The target is an HD domain-containing protein from Pseudomonadota, possibly a single domain of it.

Target sequence: MSLLAKLTDIYEGRATRAYGLTDVHQLAHALQSAELAAEAGESPALILAALLHDVGHMVHELGEDPARAGVDDRHEDLGADWLAQHFPRQVSEPVRLHVAAKRYLCATEPGYTELLSEDSIRSLALQGGPMSAEECTDFRTRPFVEEALRLRRYDDAAKDPNRQTRRFGEFMAAYGALFLRIAAPPLAV

Starting antibody Fv, numbered sequentially along each chain: VH: EVQLQQPGPVLVKPGASVRMSCKASGYISIFSYSNWVKQSHGKSLEWIGIILPHQPRAKYNQKFKGKATLTVDTSSSTAYMELNSLTSEDSAVYYCTRHPGGYGPYQQPRYWGQGTSVTVSS VL: DVVLTQTPLSLPVNIGDQASISCKSTKSLVNVSGITFFDWYLQKPGQSPQLLIYLVSKLASGVPDRFSGSGSGTDFTLKISRVEAEDLGVYYCFQQGVPQTFGSGTKLEIK

Here is the predicted structure of the unmutated complex.
């Protein structure tokens, strides 16, 4: 089974589960994140990163439990590590940083925390809370920080029950196939 | 440079509604918050509310809940405020503002329109 | 809600004088990350407000260095080392929380 087919099965399989209103919400959230990024004119890499930014929750079917008793589930690290096996850093690293981007915006943008969803607020405390001044300075120096900050805003905005989007397979056909053909590492410089 | 264009003075009767626009020109981030601010003659500035263009959620100063409604048309880069059930106490200059939309502590109202004077008169 | 109290409300000066404006907040404006979200605006006659100073002490682009800001927690000060005619107008302190709030204003005018 191709990687594209495997991803499509995971995302669309979760959307078809009658019990999983959360799964339907997760697919809709992924599609809205990608559509917002596309509407903003983002690169194909960042559009794909937006589509797949929560993939770490879905690879959880590999037998890992939900966050252990008050422990951050680190889905951004799990998802980014998985993406890095198949896609270039332009896809994986914004995903890795998108939770840190939340912590940064909570520290640096007044009112941001009050606009977060209930789930995002609840997970913020587990993830370390708003960044300290020292953490903010360090974060700004990280590669792909600007992409991660833009991704985070698409993530935050992708909670509109009335938003229409393309289907998952359409996004993967448009963006996924391009990166799989170039996913082989370039020659070392 | 970002510029915010607001309509000129408006004269309205008590009990009516008014909807005013704020059109942005130049580059503005889709993450630039839109605010509205009231200035009554001889009085200080009062924040009315804030809306993020790509999220159809607004937050209001409690004083203006039910009085003001904020919306944004992202395709035209235009923010709107509607004031309803106007009284003489709503006579004021109304400013629209936008944040710069950057990634840091520099997120206060940076760009201001020239203001729309609203006069409520019988 | 955070209330910002400015003193004085009117400040008559001669050109070339020093000027000092105080703003006091009912709550500390330092967030959990150690950042103080406090700004100053100037509204010149017939104009909309313009940003002068952000984050307590940082000058906005194009603002002359005769302006300075200082303060901590709840007490803040704007100073003008040498007033010029273009500095006349109403000065507002501002805090960026939700709800956002402005001070009552200090009118800087020629004596």
């Amino acid at each position: 089974m191709s990687l594209l087919a495997k991803l499509t099965d995971i995302y669309e399989g979760r959307a078809t589960r009658a019990y999983g209103l959360t799964d339907v919400h997760q697919l809709a959230h992924a599609l809205q994140s990608a559509e917002l990024a596309a509407e903003a004119g983002e690169s194909p890499a960042l559009i794909l990163a937006a589509l797949l930014h929560d993939v770490g929750h879905m690879v959880h079917e590999l037998g890992e439990d939900p966050a252990r008793a008050g422990v951050d589930d680190r889905h951004e690290d799990l998802g980014a590590d998985w993406l890095a096996q198949h896609f270039p850093r332009q896809v994986s690293e914004p995903v890795r940083l998108h939770v840190a981007a939340k912590r940064y915006l909570c520290a640096t943008e007044p009112g941001y925390t009050e606009l977060l969803s209930e789930d995002s607020i609840r997970s913020l405390a587990l993830q370390g809370g708003p960044m300290s001044a020292e953490e903010c300075t360090d974060f700004r120096t990280r590669p792909f920080v600007e992409e991660a900050l833009r991704l985070r805003r698409y993530d935050d905005a992708a909670k509109d029950p009335n938003r229409q989007t393309r289907r998952f397979g359409e996004f993967m056909a448009a963006y996924g196939a391009l990166f799989l053909r170039i996913a082989a590492p370039p020659l070392a410089v | 440079e970002v510029q915010l264009q607001q309509p000129g003075p408006v004269l309205v009767k008590p009990g009516a509604s008014v909807r005013m626009s704020c059109k942005a020109s130049g580059y503005i981030s889709i993450f630039s918050y839109s605010n509205w601010v009231k200035q009554s003659h001889g009085k200080s500035l009062e924040w009315i509310g804030i809306i993020l263009p790509h999220q159809p959620r607004a937050k209001y100063n409690q004083k203006f809940k039910g009085k003001a409604t904020l919306t944004v048309d992202t395709s035209s880069s235009t923010a709107y405020m509607e004031l309803n059930s106007l009284t003489s106490e709503d006579s004021a200059v109304y400013y629209c503002t936008r944040h710069p939309g950057g990634y840091g502590p520099y997120q206060q109202p940076r760009y201001w329109g020239q203001g729309t004077s609203v006069t409520v008169s019988s | 809600d955070v209330v910002l109290t400015q003193t004085p409300l009117s400040l008559p000066v001669n050109i070339g004088d020093q000027a000092s404006i105080s703003c006091k907040s009912t709550k500390s404006l330092v967030n959990v990350s150690g950042i103080t979200f406090f700004d100053w605006y100037l509204q010149k006659p017939g104009q909309s407000p313009q940003l002068l100073i952000y984050l307590v002490s940082k000058l906005a682009s194009g603002v002359p260095d005769r302006f300075s800001g200082s303060g901590s927690g709840t007490d803040f000060t704007l100073k003008i080392s040498r007033v010029e005619a273009e500095d006349l107008g109403v000065y507002y302190c501002f805090q960026q929380g939700v709800p956002q709030t402005f001070g009552s204003g200090t009118k800087l005018e020629i004596k």

All structures and outcomes here were predicted by computation, and none was measured by experiment.

In round 1, when it came to VL S33A in CDR-L1, predicted binding got better. Ser33 had touched target Ala107 and Ser132 and hydrogen-bonded to the backbone of Met131 and Ala133, whereas alanine kept only the Ala107 contact. Elsewhere, VL Val32 left target Pro130, VH Tyr33 reached target Gly111, and the VH Gly104 backbone bonded to target Glu109. The local losses do not explain the gain, which may have come from the binder settling differently. This design became the reference.

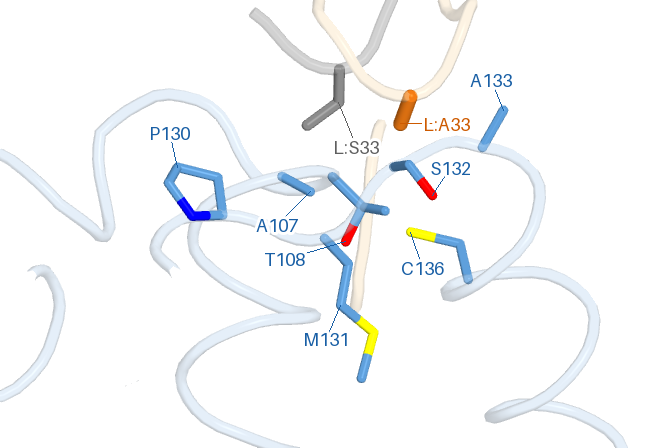
VL S33A near target Ala107, Met131, Ser132 and Ala133, with the old side chain gray, the new one orange and target residues blue. These views use one predicted model apiece and draw its polar contacts as dashes; the text goes by what most predictions agree on, which may be fewer bonds.

Round 2 tried VH F31V/L52I, in CDR-H1 and CDR-H2, and the modelled result was a large loss of binding. Phe31 had lain against target Arg153 and Tyr154, but valine reached only Arg153. Position 52 met target Leu115 with either side chain. Losing the broad aromatic ring was the likelier cause, although neither edit was tested alone. Both were dropped.

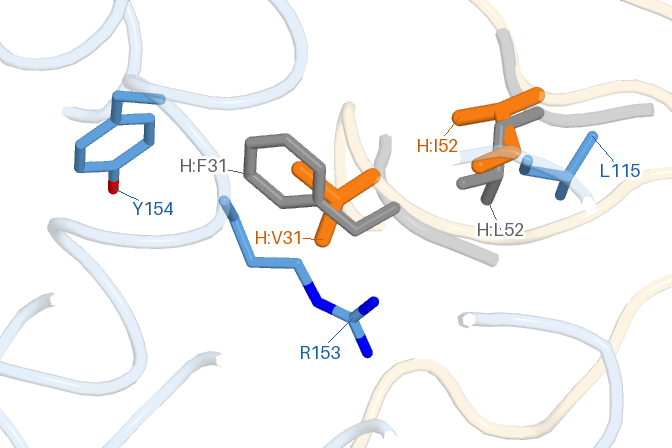
VH F31V/L52I with target Leu115, Arg153 and Tyr154.

In round 3, the computed binding call for VH H54L/H99Q was a gain. In CDR-H2, His54 had touched target Leu36, while leucine lay against Arg153, Tyr154 and Ala157, whose nonpolar portions plausibly suited it. VH Gln55 also gained a hydrogen bond to the target Leu115 backbone, though VH Leu52 lost touch with that residue. Position 99 in CDR-H3 made no lasting contact before or after, but an indirect contribution could not be excluded. Both edits entered the reference.

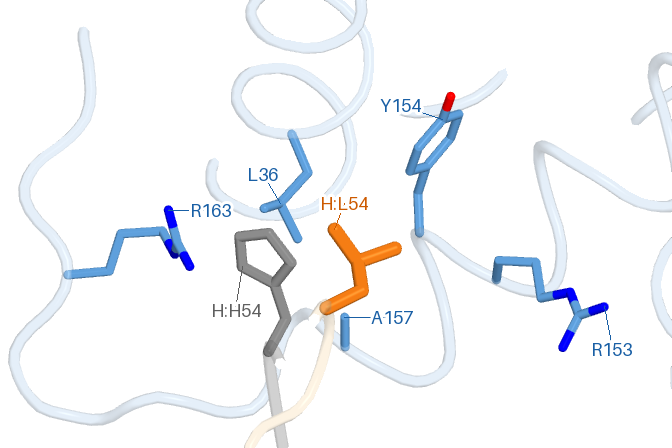
VH H54L with target Leu36, Arg153, Tyr154 and Ala157.

After round 4's VH Y103F in CDR-H3, predicted binding was essentially unchanged. Phenylalanine kept tyrosine's contacts with target Leu149 and Arg150 and added Leu105 and Arg153, while VH Tyr33 lay less closely against target Glu109. The hydroxyl seemed dispensable, but removing it brought no advantage, so tyrosine stayed.

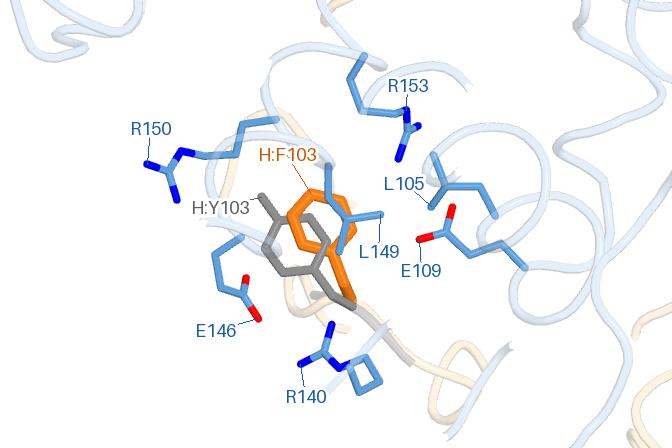
VH Y103F among target Leu105, Leu149, Arg150 and Arg153.

In round 5, with VH Q55T in CDR-H2, modelled binding got better. Glutamine had touched target Asp156 and Ala157 and bonded to the Leu115 backbone, and threonine retained just the Ala157 contact. However, VH Arg57 now rested against target Leu115, and VH Tyr103 reached target Arg140 and Glu146. The shorter side chain may have let its neighbors settle better, even though VH Leu54 left target Tyr154. The edit joined the reference.

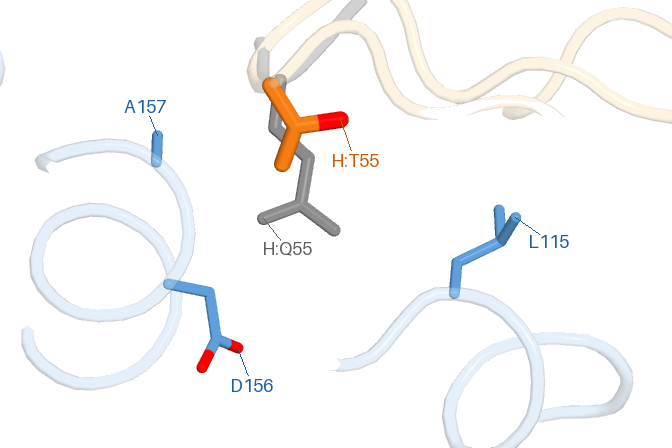
VH Q55T with target Leu115, Asp156 and Ala157.

Round 6 gave CDR-H3 the pair VH G104L/P105L, and the predicted result was no real change in binding. Neither original residue had engaged the target consistently. Leu104 made a backbone hydrogen bond to target Tyr104 and touched Glu146 and Leu149, while Leu105 only grazed the surface. Meanwhile VH Tyr103 lost target Arg140, Glu146 and Leu149, suggesting that the loop had merely traded contacts. The pair was not kept.

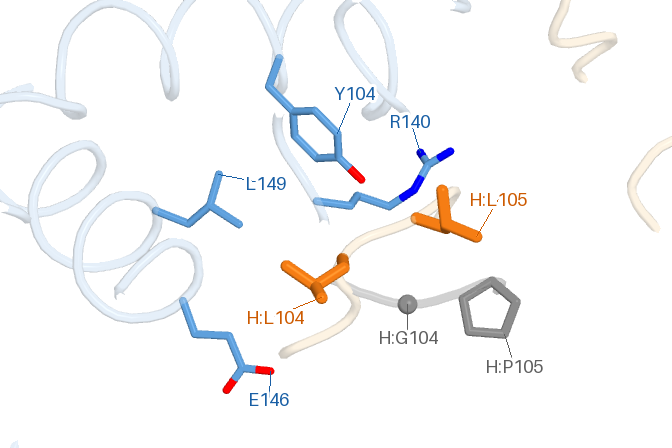
VH G104L/P105L with target Tyr104, Arg140, Glu146 and Leu149.

In round 7, the computed call for VH A58G in CDR-H2 was a loss of binding. Both alanine and glycine only brushed target Leu115, but VH Arg57 stopped resting against that leucine and VH Tyr103 lost target Arg140. Glycine allows the backbone more freedom, which may have unsettled the adjacent arginine. Alanine was retained.

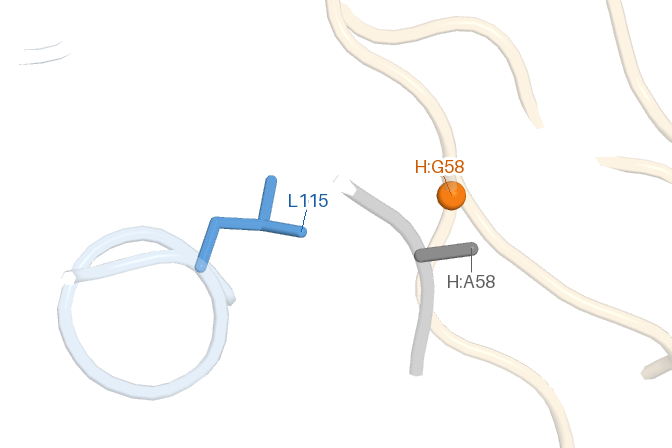
VH A58G beside target Leu115.

Round 8 tried VH G104L alone, after which predicted binding was much as before. Where glycine had made no lasting contact, leucine touched target Arg140, and VH Tyr103 gave up that same residue. This again looked like an exchange between neighbors, and the reference stood.

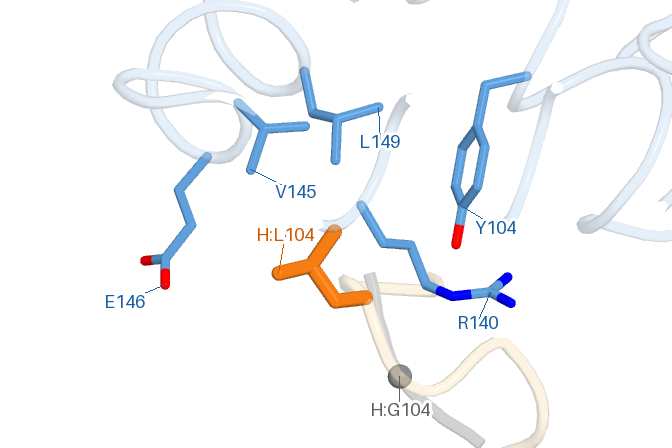
VH G104L near target Arg140, with the old binder laid onto the new pose.

In round 9, when it came to VH T55I, modelled binding got worse. Isoleucine touched target Ala157 as threonine had, and VH Leu54 regained target Tyr154, but VH Arg57 lost its hydrogen bond to the target Asp156 backbone. A bulkier, wholly nonpolar side chain may have disturbed that nearby polar pairing. Threonine stayed.

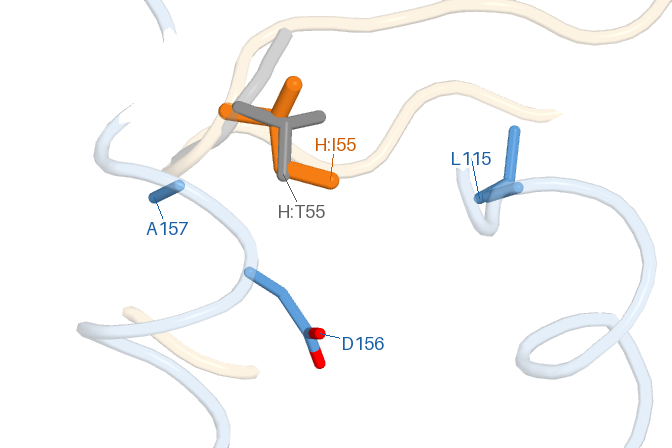
VH T55I with target Leu115, Asp156 and Ala157.

Round 10 placed VL V98Y in CDR-L3, and the expected result was no appreciable change in binding. Tyrosine met target Glu114 just as valine had, its larger ring finding no new partner. Added contacts from VH Tyr33 to target Gly111 and from VH Lys59 to target Glu114 did not shift the outcome, and the edit was set aside.

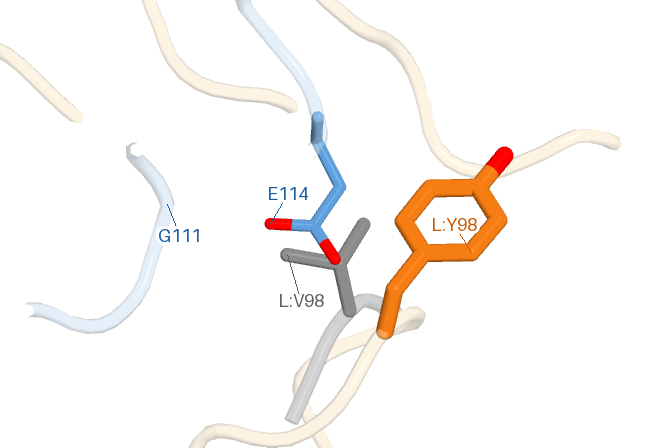
VL V98Y near target Gly111 and Glu114.

In round 11, the computed binding call for VH G101A in CDR-H3 was no change. Glycine had not engaged the target, and alanine only skimmed target Glu109 and Arg153, while VH Tyr103 picked up target Tyr104. A methyl group probably added too little surface to matter, and glycine remained.

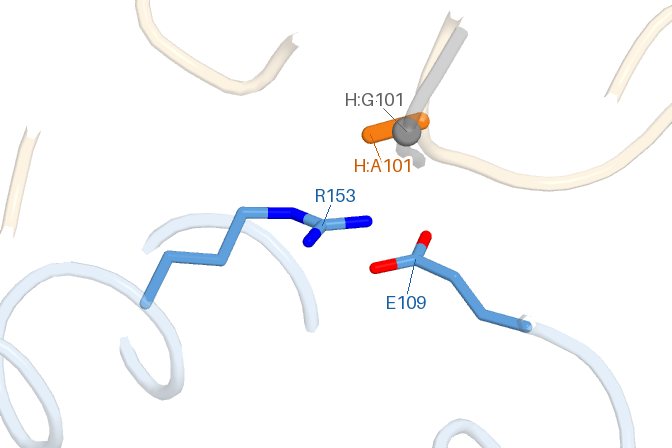
VH G101A near target Glu109 and Arg153.

After round 12's VH Y103G/Q107E, both in CDR-H3, predicted binding stayed about level. Tyr103 had lain against target Arg140, Glu146 and Leu149, and Gln107 against target Pro110, but both replacements made only glancing contact. The contacts do not explain why this cost so little. The ring may have mattered less than it appeared to, or the edits may have offset each other. Neither was kept.

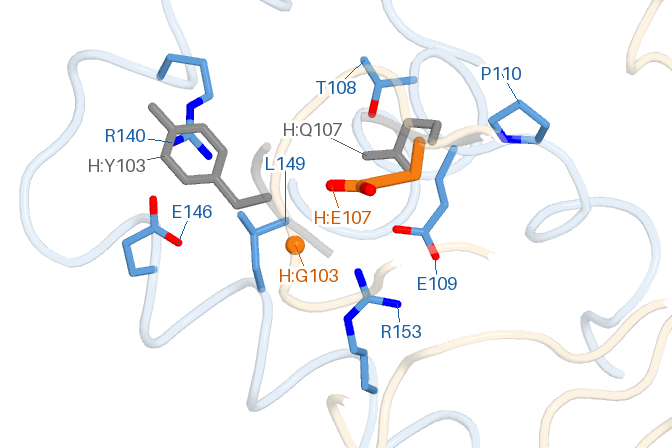
VH Y103G/Q107E with target Pro110, Arg140, Glu146 and Leu149.

In round 13, with VL I35L in CDR-L1, modelled binding stayed where it was. Both isomers rested against target Thr108, which seemed indifferent to where the side chain branched. The reference kept isoleucine.

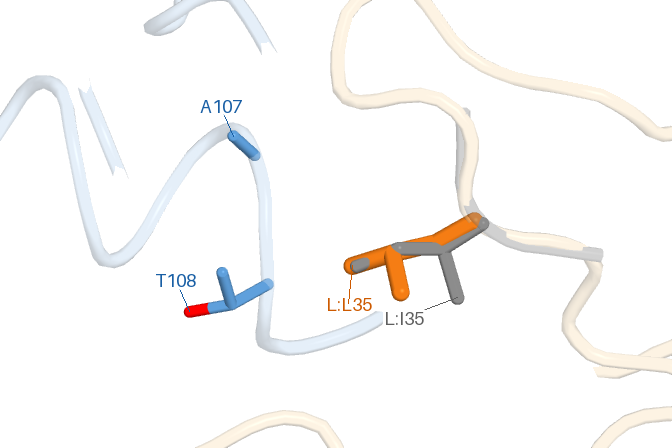
VL I35L with target Ala107 and Thr108.

Round 14 brought VH G102H into CDR-H3, and the predicted result was little change in binding. Glycine had only brushed target Glu109 and Arg153. Histidine touched Leu149 and bonded through its backbone to Glu109, but VH Tyr103 lost target Arg140, perhaps cancelling the benefit. The edit was not adopted.

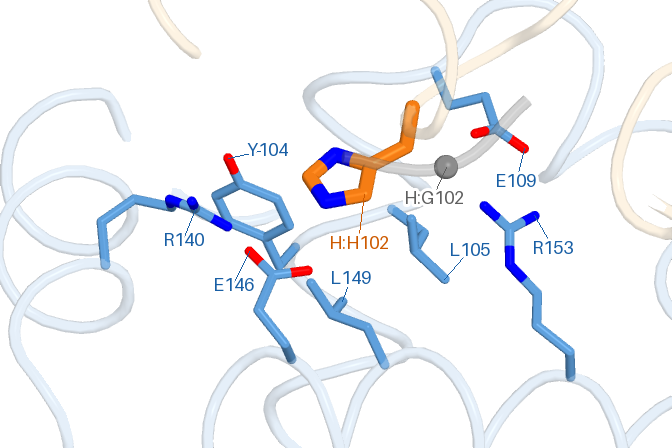
VH G102H among target Glu109, Arg140, Leu149 and Arg153.

In round 15, the computed binding call for VH G101S was no change. Like alanine earlier, serine merely skimmed target Glu109 and Arg153, and its hydroxyl found no steady partner there. VH Tyr103 slipped away from target Arg140, and the reference was left as it was.

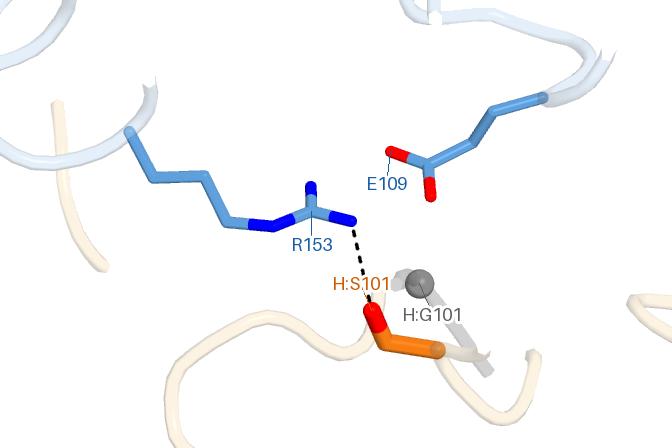
VH G101S near target Glu109 and Arg153.

After round 16's VH I50V/T55A, both in CDR-H2, predicted binding was reduced. Ile50 had reached target Leu115, but the shorter valine did not. Ala55 still touched target Ala157, and VH Leu54 gained target Leu36. Either the missing hydrophobic contact or the loss of threonine's hydroxyl and bulk could have been responsible. Both edits were dropped.

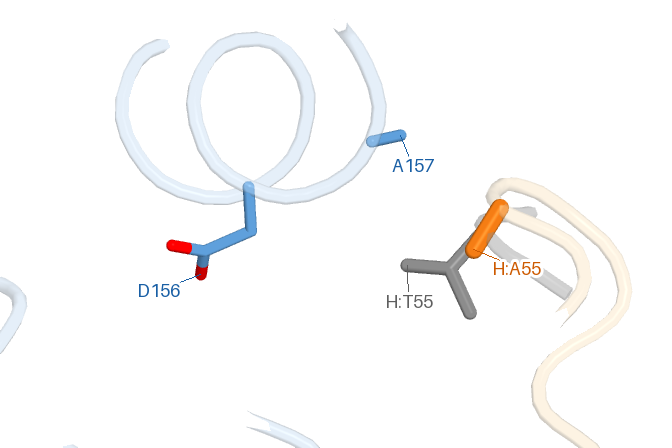
VH T55A with target Asp156 and Ala157.

The best design was therefore the round 5 reference, carrying VL S33A and VH H54L/Q55T/H99Q. It was predicted to bind far better than the start, with a confidently modelled interface.

Final design: VH: EVQLQQPGPVLVKPGASVRMSCKASGYISIFSYSNWVKQSHGKSLEWIGIILPLTPRAKYNQKFKGKATLTVDTSSSTAYMELNSLTSEDSAVYYCTRQPGGYGPYQQPRYWGQGTSVTVSS VL: DVVLTQTPLSLPVNIGDQASISCKSTKSLVNVAGITFFDWYLQKPGQSPQLLIYLVSKLASGVPDRFSGSGSGTDFTLKISRVEAEDLGVYYCFQQGVPQTFGSGTKLEIK

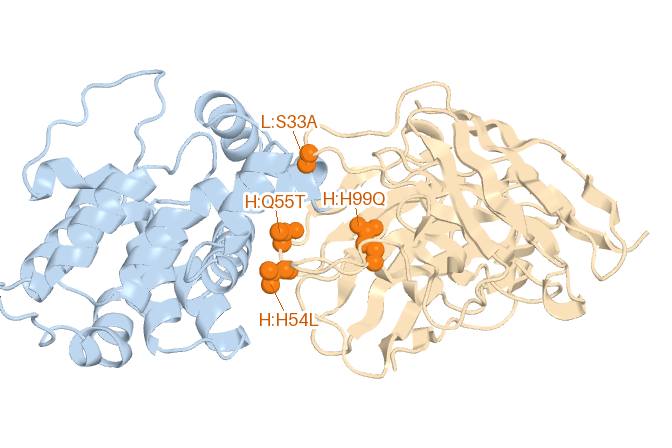
The final complex, with the target pale blue, the binder pale orange and side chains that differ from the start as orange spheres.

Against this target, the predictions favored nonpolar cover for the helix running from Arg150 to Ala157: an aromatic ring at VH 31, leucine at VH 54 and a small polar threonine at VH 55, though the evidence for the first two came from paired edits. Target Leu115 was met by VH Tyr33, Ile50 and Arg57. Tyr33 also hydrogen-bonded to target Glu109, and Arg57 to the backbone of target Leu115 and Asp156. On the VL side, the models preferred alanine to serine at position 33, with Asn31 bonding to the target Ala107 backbone and Ile35 and Phe37 offering hydrophobic surface to target Thr108.

The predictions argued against glycine at VH 58, isoleucine at VH 55, and the pairs VH F31V/L52I and VH I50V/T55A. They were largely indifferent to the edits tried at VH 101 to 105 and 107, where new contacts often just replaced old ones. Overall, they favored a well-fitted CDR-H2 that preserved the contacts of VH Arg57 over extra bulk in CDR-H3.